# Side-chain replacements in a minibinder for DOPA 4,5-dioxygenase

The target is DOPA 4,5-dioxygenase from Pseudomonadota.

Target sequence: MKLDPEAIGEFHAHVYYDEASRPRAAALREAIVGRFGEAVRMGRWRDQPVGPHPQAMYQVVFPAALFGEIVPWLMASRDGLDVLVHPSSGLSDLLDHSAGAIWLGRSLSLDLSAFKREAAAD

Starting binder sequence: MSDKEYREALQKEAEALLKVIASHGDKESYEILSALVEKEKGASAEEFYEALEDFALNALDDKKMNAYGEGLLANYPDYAKYFRDFM

Backbone model:
Amino acid sequence: MKLDPEAIGEFHAHVYYDEASRPRAAALREAIVGRFGEAVRMGRWRDQPVGPHPQAMYQVVFPAALFGEIVPWLMASRDGLDVLVHPSSGLSDLLDHSAGAIWLGRSLSLDLSAFKREAAAD
Amino acid sequence: MSDKEYREALQKEAEALLKVIASHGDKESYEILSALVEKEKGASAEEFYEALEDFALNALDDKKMNAYGEGLLANYPDYAKYFRDFM
């Protein structure tokens, strides 16, 4: 199975933080909302690990048309926070979080086990 | 996958998720999702995906996200295709 670039309508960015960096993550979150407004959809603060994510994060959902603006902005504005950017393909969560992933800063070790179980159930 | 097949897959997963939520006794989340599914009956696949995504992003706390994601995969593996993409 492989990603279809014409089918990717949106992407997710995950801004990772911990207790020490949460103030910087909050500043970045406010900057994202201020810069992009209604063009993005903000998820709640996930202070406990959820799904594949190994630490606290919040996510930003944005349309594919915004990719060329928001990703360079994040590269410049992340203030040392690690950020995962991945497609939301609707095809394969495993591919979206592995072959399709872009890391800004350090790449973290995602827990892909549930995605592998999903792929095997297909 | 055709748009019709995609819409049907999302519908089946939403219905499976309602069963998982019900099995956890989470009446509030059940009522929210049930109302959303009814409201979005005529929605396109892309519109329905976004509505389900917003539900997961905003209505479900961290414990619920993990519990309901696991419940979907464990009990409804044929329909557990999109929920984890919302994490």

Every structure and binding change described here is computed rather than measured.

## Step 1: Arg84→Leu

With Arg84→Leu in place, the binder is predicted to bind far better than the starting design. In helix 5, arginine rests against the target's Ala114, Phe115 and Glu118, forming a salt bridge with the glutamate. Leucine gives up the bridge but keeps those neighbours, and binder Lys81 gains a hydrogen bond to the backbone of target Gly90. A compact nonpolar side chain probably suits this partly hydrophobic patch. The variant becomes the baseline.

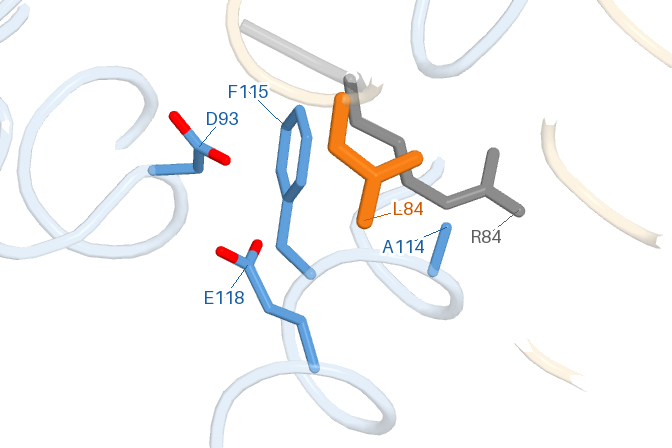
Arg84→Leu, with the old side chain in gray, the new one in orange, and target Asp93, Ala114, Phe115 and Glu118 in blue. Here and below, any dashes link polar atoms that lie close in one sampled model; the text counts only contacts that most of the models share.

## Step 2: Lys27→Tyr and Asn58→Gln

The variant with Lys27→Tyr and Asn58→Gln is predicted to perform far worse than the baseline. Lys27, in helix 2, has no consistent target contact, while Asn58, in helix 3, hydrogen-bonds to the target backbone at Met42 and Arg44. Glutamine may be too long for that arrangement, but the variant cannot be placed reliably, and neither replacement is tested alone.

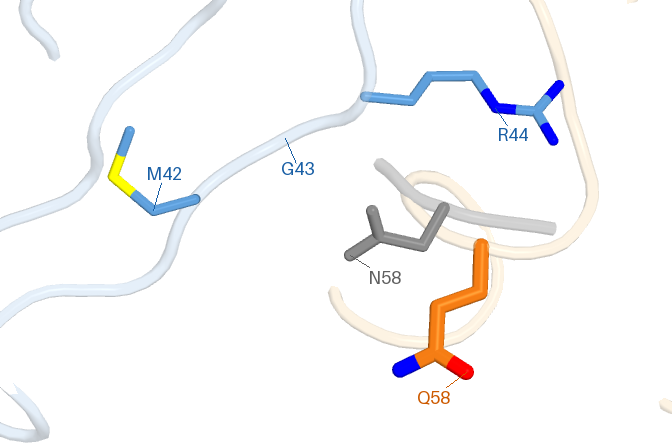
Asn58→Gln overlaid on the baseline pose, beside target Met42, Gly43 and Arg44.

## Step 3: Asn66→Trp

Asn66→Trp greatly weakens predicted binding. From helix 4, asparagine hydrogen-bonds to the backbone of a target loop at Pro49 and Gly51. The tryptophan variant has no dependable docked arrangement, perhaps because a bulky indole cannot reproduce the small amide's bonding geometry.

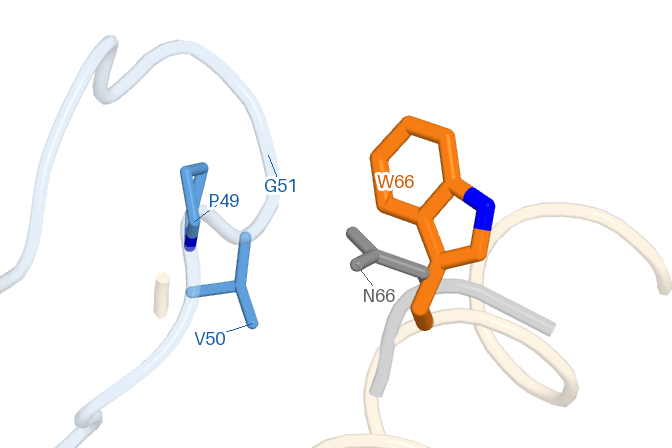
Asn66→Trp near target Pro49, Val50 and Gly51.

## Step 4: Asp62→Ala

With Asp62→Ala, the binder is expected to bind far worse. This helix 4 aspartate nestles against target Arg46, Gln48 and Val50, forms a salt bridge with Arg46, and hydrogen-bonds to the backbone of Asp47 and Gln48. Alanine retains only the packing against Gln48. Binder Asn58 also loses its bonds to the target backbone, though binder Met87 picks up target Val50. The carboxylate appears to anchor the binder to this loop.

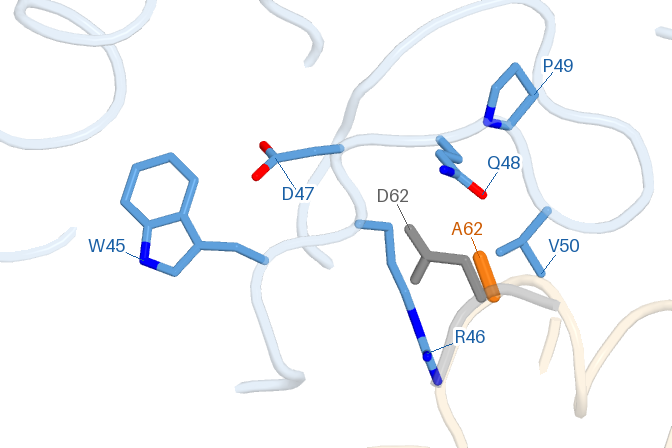
Asp62→Ala beside the target loop from Trp45 to Val50.

## Step 5: Asp62→Arg

Against the target, the Asp62→Arg variant is modelled to fare far worse than the baseline, and its position is uncertain. A long, positive side chain replaces the partner of target Arg46, so repulsion and crowding are plausible. Like alanine, arginine also lacks the carboxylate that accepts hydrogen bonds from the target backbone.

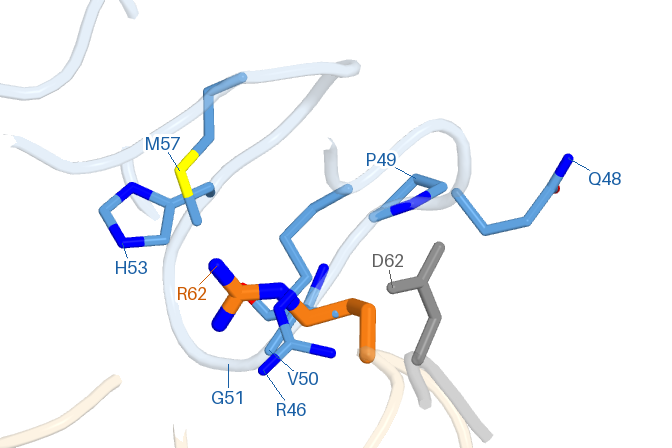
Asp62→Arg overlaid on the baseline pose, near target Arg46, Gln48 and Val50.

## Step 6: Glu53→Leu and Asp61→Gln

Together, Glu53→Leu and Asp61→Gln sharply reduce computed binding. Glu53, in helix 3, forms a salt bridge with target Arg41, hydrogen-bonds to His12 and touches Val61, although it lies near the target's negative Glu10. Asp61, in a binder loop, only grazes target Arg44 and Arg46. The variant docks differently, with neither new residue steadily engaged, and either replacement could be responsible.

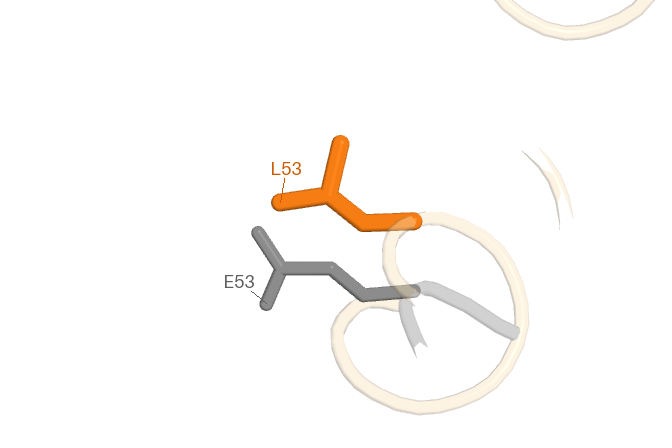
Glu53→Leu with the old binder overlaid on the new pose, where no target residue is close enough to draw.

## Step 7: Leu60→Thr

With Leu60→Thr in place, predicted binding is far worse. This loop position hydrogen-bonds through its backbone to target Arg44 and Arg46, before and after. Nearby, however, binder Leu57 loses its bond to target Arg46, and binder Asn58 its bond to target Met42. Branched close to the backbone, threonine may distort the loop. New contacts, including a salt bridge from binder Lys81 to target Asp122, apparently do not compensate.

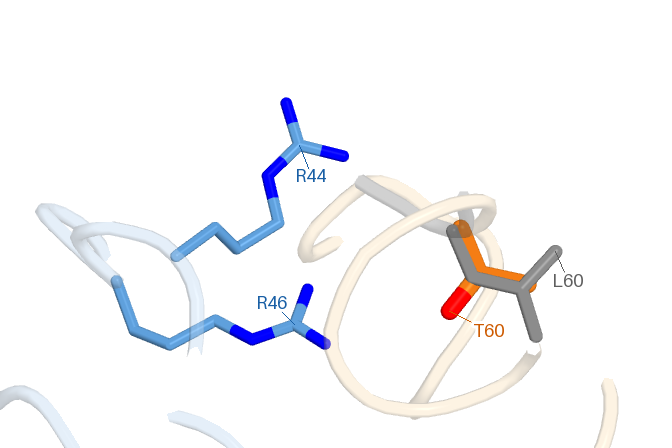
Leu60→Thr beside target Arg44 and Arg46.

## Step 8: Leu60→Tyr and Leu84→Val

The variant carrying Leu60→Tyr and Leu84→Val falls far below the baseline in predicted binding. Tyrosine might disturb the loop that bonds to target Arg44 and Arg46, while valine might be too short to cover target Ala114, Phe115 and Glu118. No trustworthy complex emerges, and the effects cannot be separated.

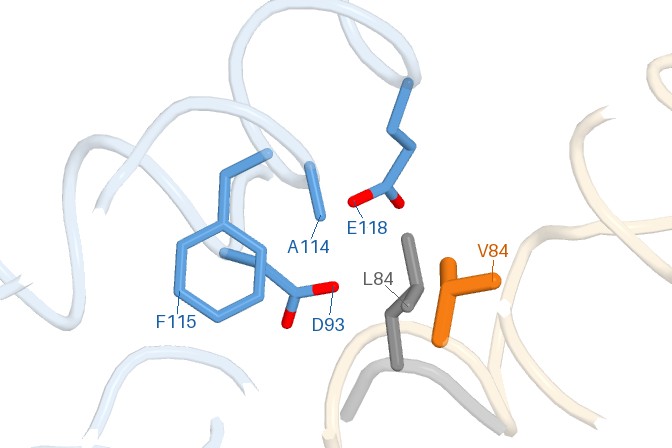
Leu84→Val overlaid on the baseline pose, near target Ala114, Phe115 and Glu118.

## Step 9: Leu84→Tyr

Leu84→Tyr is predicted to weaken binding greatly. Tyrosine still meets target Ala114 and Phe115 but loses leucine's contact with Glu118, and binder Met87 stops packing against target Gly51 and Pro52. Since arginine also trails leucine here, the site seems to prefer a moderately sized, nonpolar side chain.

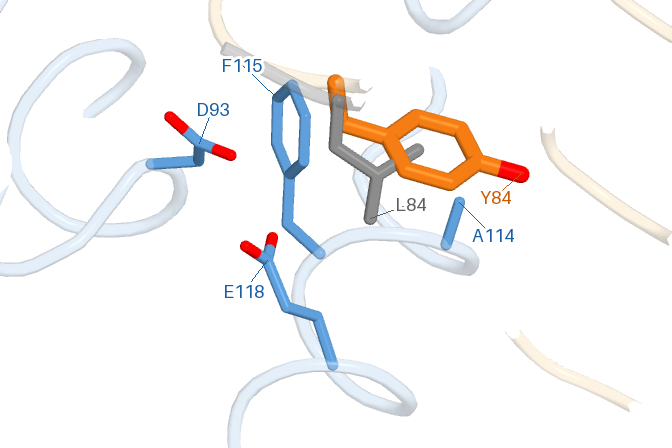
Leu84→Tyr among target Asp93, Ala114, Phe115 and Glu118.

## Step 10: Leu57→Pro and Leu84→Val

With Leu57→Pro and Leu84→Val, the binder is expected to bind far worse, and its docking is unresolved. Leu57, in helix 3, lies against target Gly43 and Gln59, and its backbone bonds to target Arg44 and Arg46. Proline lacks a backbone NH and tends to disrupt helices, making it a plausible cause, but shortening binder Leu84 may also contribute.

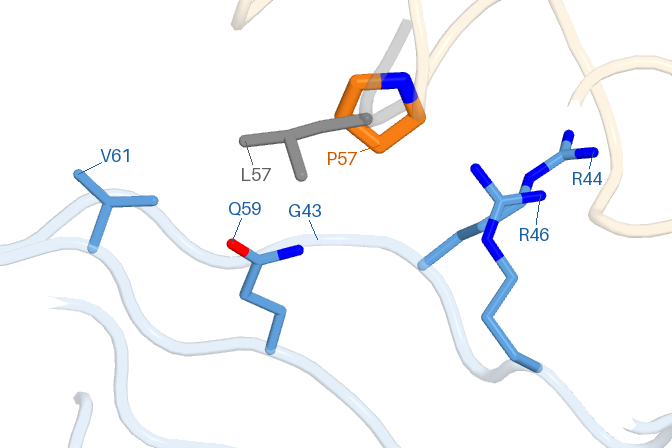
Leu57→Pro overlaid on the baseline pose, near target Gly43, Arg44, Arg46 and Gln59.

## Step 11: Asn66→Phe

The Asn66→Phe variant is computed to perform far worse than the baseline and finds no convincing placement. Phenylalanine's ring cannot supply asparagine's hydrogen bonds to target Pro49 and Gly51. Alongside the tryptophan result, this suggests that the exposed target backbone needs a small polar partner.

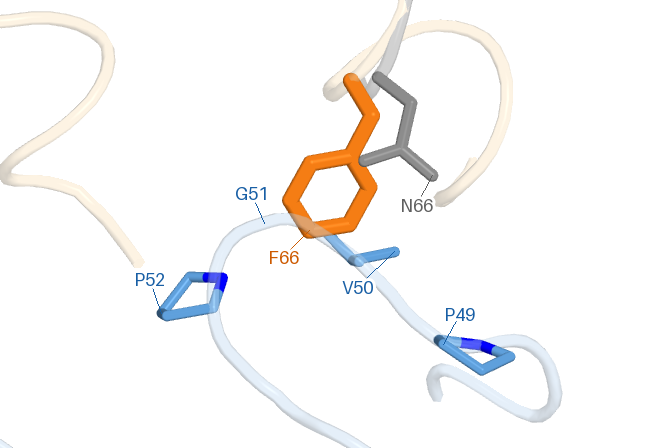
Asn66→Phe overlaid on the baseline pose, beside target Pro49 through Pro52.

## Step 12: Leu57→Ser

Leu57→Ser sharply weakens modelled binding. Serine hydrogen-bonds to target Arg44 but gives up leucine's packing against Gly43 and Gln59. Along the same helix, binder Tyr49 loses its bond to target Ser88, and binder Glu53 its bond to target His12. A small hydroxyl group seems a poor substitute for nonpolar bulk here.

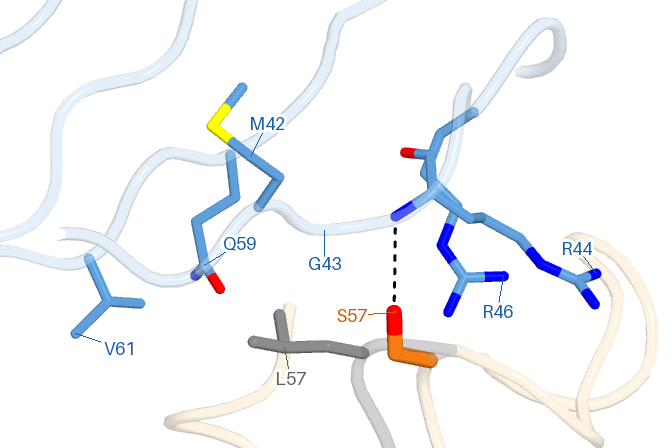
Leu57→Ser near target Gly43, Arg44, Arg46 and Gln59.

## Step 13: Met87→Thr

With Met87→Thr in place, the binder is predicted to bind far worse. Its terminal methionine rests on target Gly51 and Pro52, with a backbone hydrogen bond to target His53. Threonine may lack the reach and flexibility for that packing, though there is no reliable complex to confirm it.

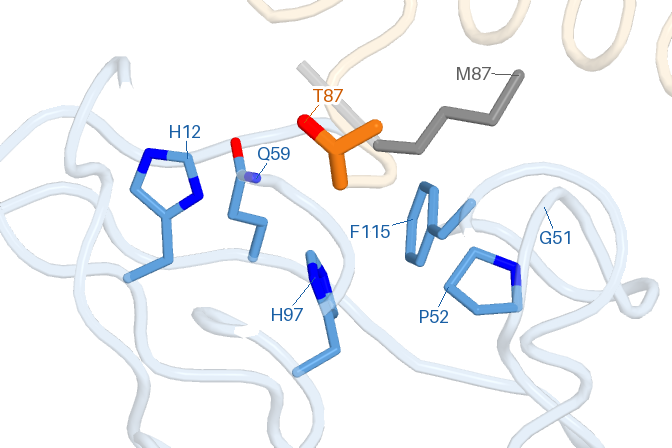
Met87→Thr near target Gly51, Pro52 and Gln59.

## Step 14: Glu50→Tyr and Asp61→Pro

The variant combining Glu50→Tyr and Asp61→Pro is predicted to perform far worse than the baseline. In helix 3, tyrosine keeps glutamate's packing against target Arg41 and adds packing and a hydrogen bond with target Glu10. Proline, like aspartate, only brushes the target. Elsewhere, binder Asp54 loses its salt bridge to target Arg41, and binder Leu73 and Lys81 lose contacts with target Arg117 and Gly90, respectively. Proline may reshape the loop, but neither replacement is isolated.

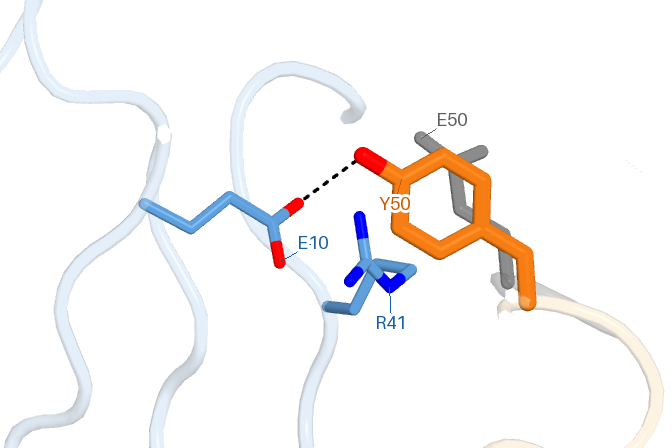
Glu50→Tyr beside target Glu10 and Arg41.

## Step 15: Ala56→Ser and Leu57→Phe

Ala56→Ser and Leu57→Phe leave predicted binding about the same. In helix 3, serine preserves alanine's backbone bond to target Arg46. Phenylalanine keeps the packing against target Gly43 and Gln59 and adds Met42, but lacks leucine's backbone bonds. Binder Glu50 gains a salt bridge to target Arg41, while binder Tyr49 and Glu53 lose contacts. Gains and losses may cancel, and the baseline still carries only Arg84→Leu.

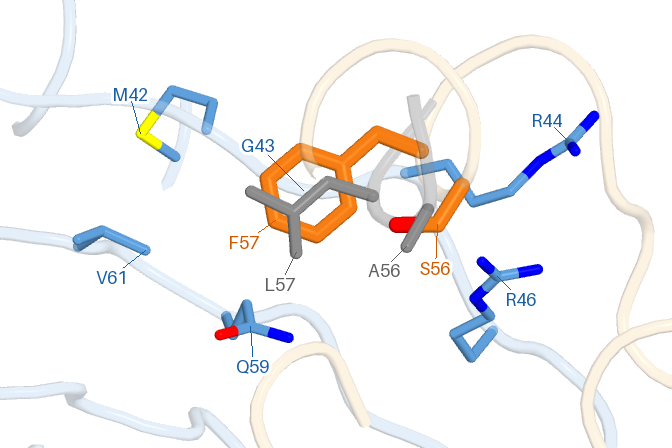
Leu57→Phe and Ala56→Ser near target Met42, Gly43, Arg46 and Gln59.

## Step 16: Glu50→Arg

With Glu50→Arg, the binder is predicted to bind better. Arginine retains the packing against target Arg41, adds a backbone hydrogen bond to it, and forms a salt bridge with target Glu10. These gains seem to outweigh both the nearby positive charge of Arg41 and the loss of contacts with target Ser88, His12 and Val61. The replacement joins the baseline.

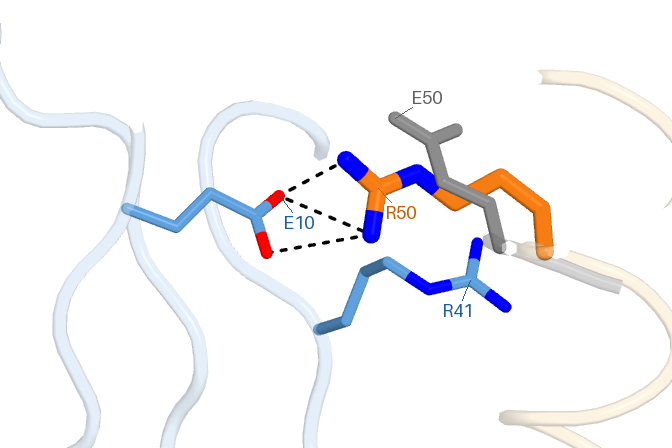
Glu50→Arg beside target Glu10 and Arg41.

## Step 17: Asp61→Thr

The Asp61→Thr variant is expected to perform far worse than the new baseline. Either residue merely skims target Arg44 and Arg46, so direct contacts do not explain the drop. Binder Leu57 and Asn58 lose backbone bonds to target Arg44, and binder Met65 leaves target Val50. Aspartate may help shape the loop leading into helix 4, which would also fit steps 6 and 14.

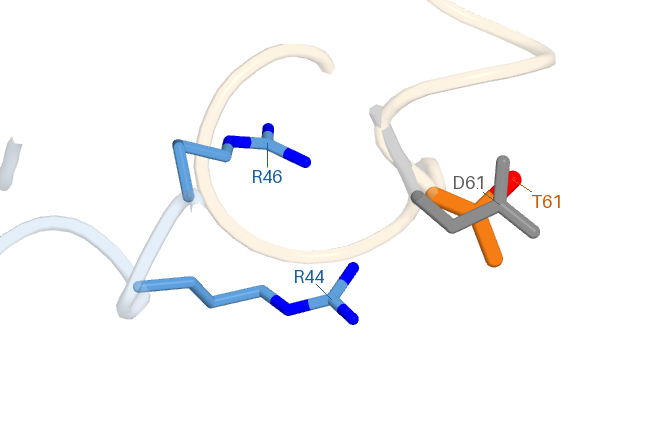
Asp61→Thr near target Arg44 and Arg46.

## Step 18: Glu53→Gln and Asp85→Ser

Glu53→Gln and Asp85→Ser strengthen predicted binding. Glutamine gives up the salt bridge to target Arg41, but hydrogen-bonds to target Glu10, previously a like-charged neighbour, and packs against Val61. Binder Tyr49 also engages Glu10, while binder Arg50 loses its backbone bond to Arg41.

In helix 5, serine drops aspartate's hydrogen bond to target Ser88 and makes little contact, but removes a negative charge near target Asp93 and Asp96. Both replacements plausibly ease repulsion, though neither can be credited alone. Both enter the baseline.

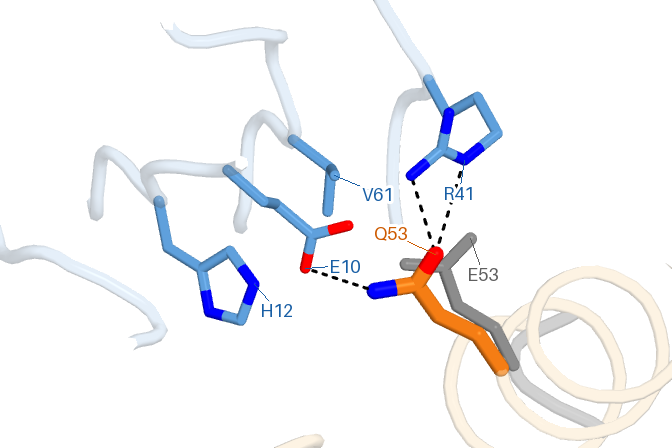
Glu53→Gln among target Glu10, His12, Arg41 and Val61.

## Step 19: Asn58→Gln and Leu60→Asp

With Asn58→Gln and Leu60→Asp, modelled binding is worse. Glutamine keeps the bond to the backbone of target Met42 but loses those to Arg44. Aspartate leans against target Arg44 without leucine's backbone bonds to Arg44 and Arg46. Binder Leu57 and Ala59 gain contacts, while binder Tyr49 and Arg50 lose some. A disturbed hydrogen-bond network may explain the decline, and neither replacement is kept.

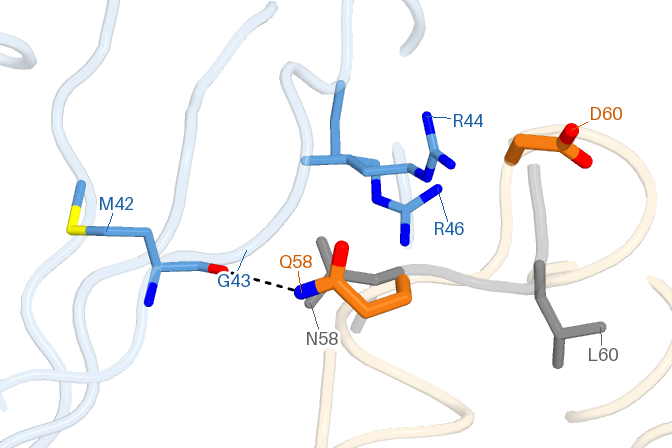
Asn58→Gln and Leu60→Asp beside target Met42, Gly43, Arg44 and Arg46.

## What this target wants from a binder

The best design in the series carries Glu50→Arg, Glu53→Gln, Arg84→Leu and Asp85→Ser. It is predicted to bind far better than the start, with a confidently modelled interface.

Final binder sequence: MSDKEYREALQKEAEALLKVIASHGDKESYEILSALVEKEKGASAEEFYRALQDFALNALDDKKMNAYGEGLLANYPDYAKYFLSFM

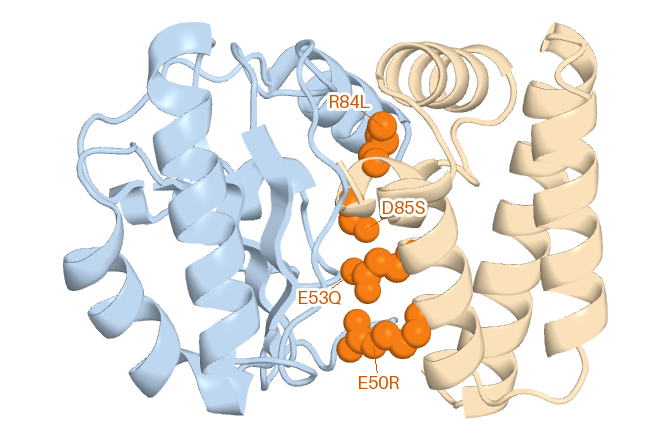
The final complex, with the target in pale blue, the binder in pale orange, and side chains that differ from the start as orange spheres.

The predictions favor a close fit along the target loop from Arg41 to His53. On the binder, that means a carboxylate at 62, a small amide at 66, nonpolar bulk at 57 and a long, flexible methionine at 87. They also favor keeping binder Leu60 and Asp61, probably for loop shape, and Asn58, although it is only tested in combination.

Near the target's acidic Glu10, Asp93 and Asp96, the predictions favor less negative charge: arginine at binder position 50, and neutral polar residues at 53 and 85, taken together. Against the target helix bearing Ala114 and Glu118, leucine is preferred at binder position 84. Binder Glu70 and Leu73 also contact that helix but remain untested.

The binder choices predicted to be costly include aromatic rings at 66, loss of the acid at 62, serine at 57, arginine or tyrosine at 84, and threonine at 60, 61 or 87.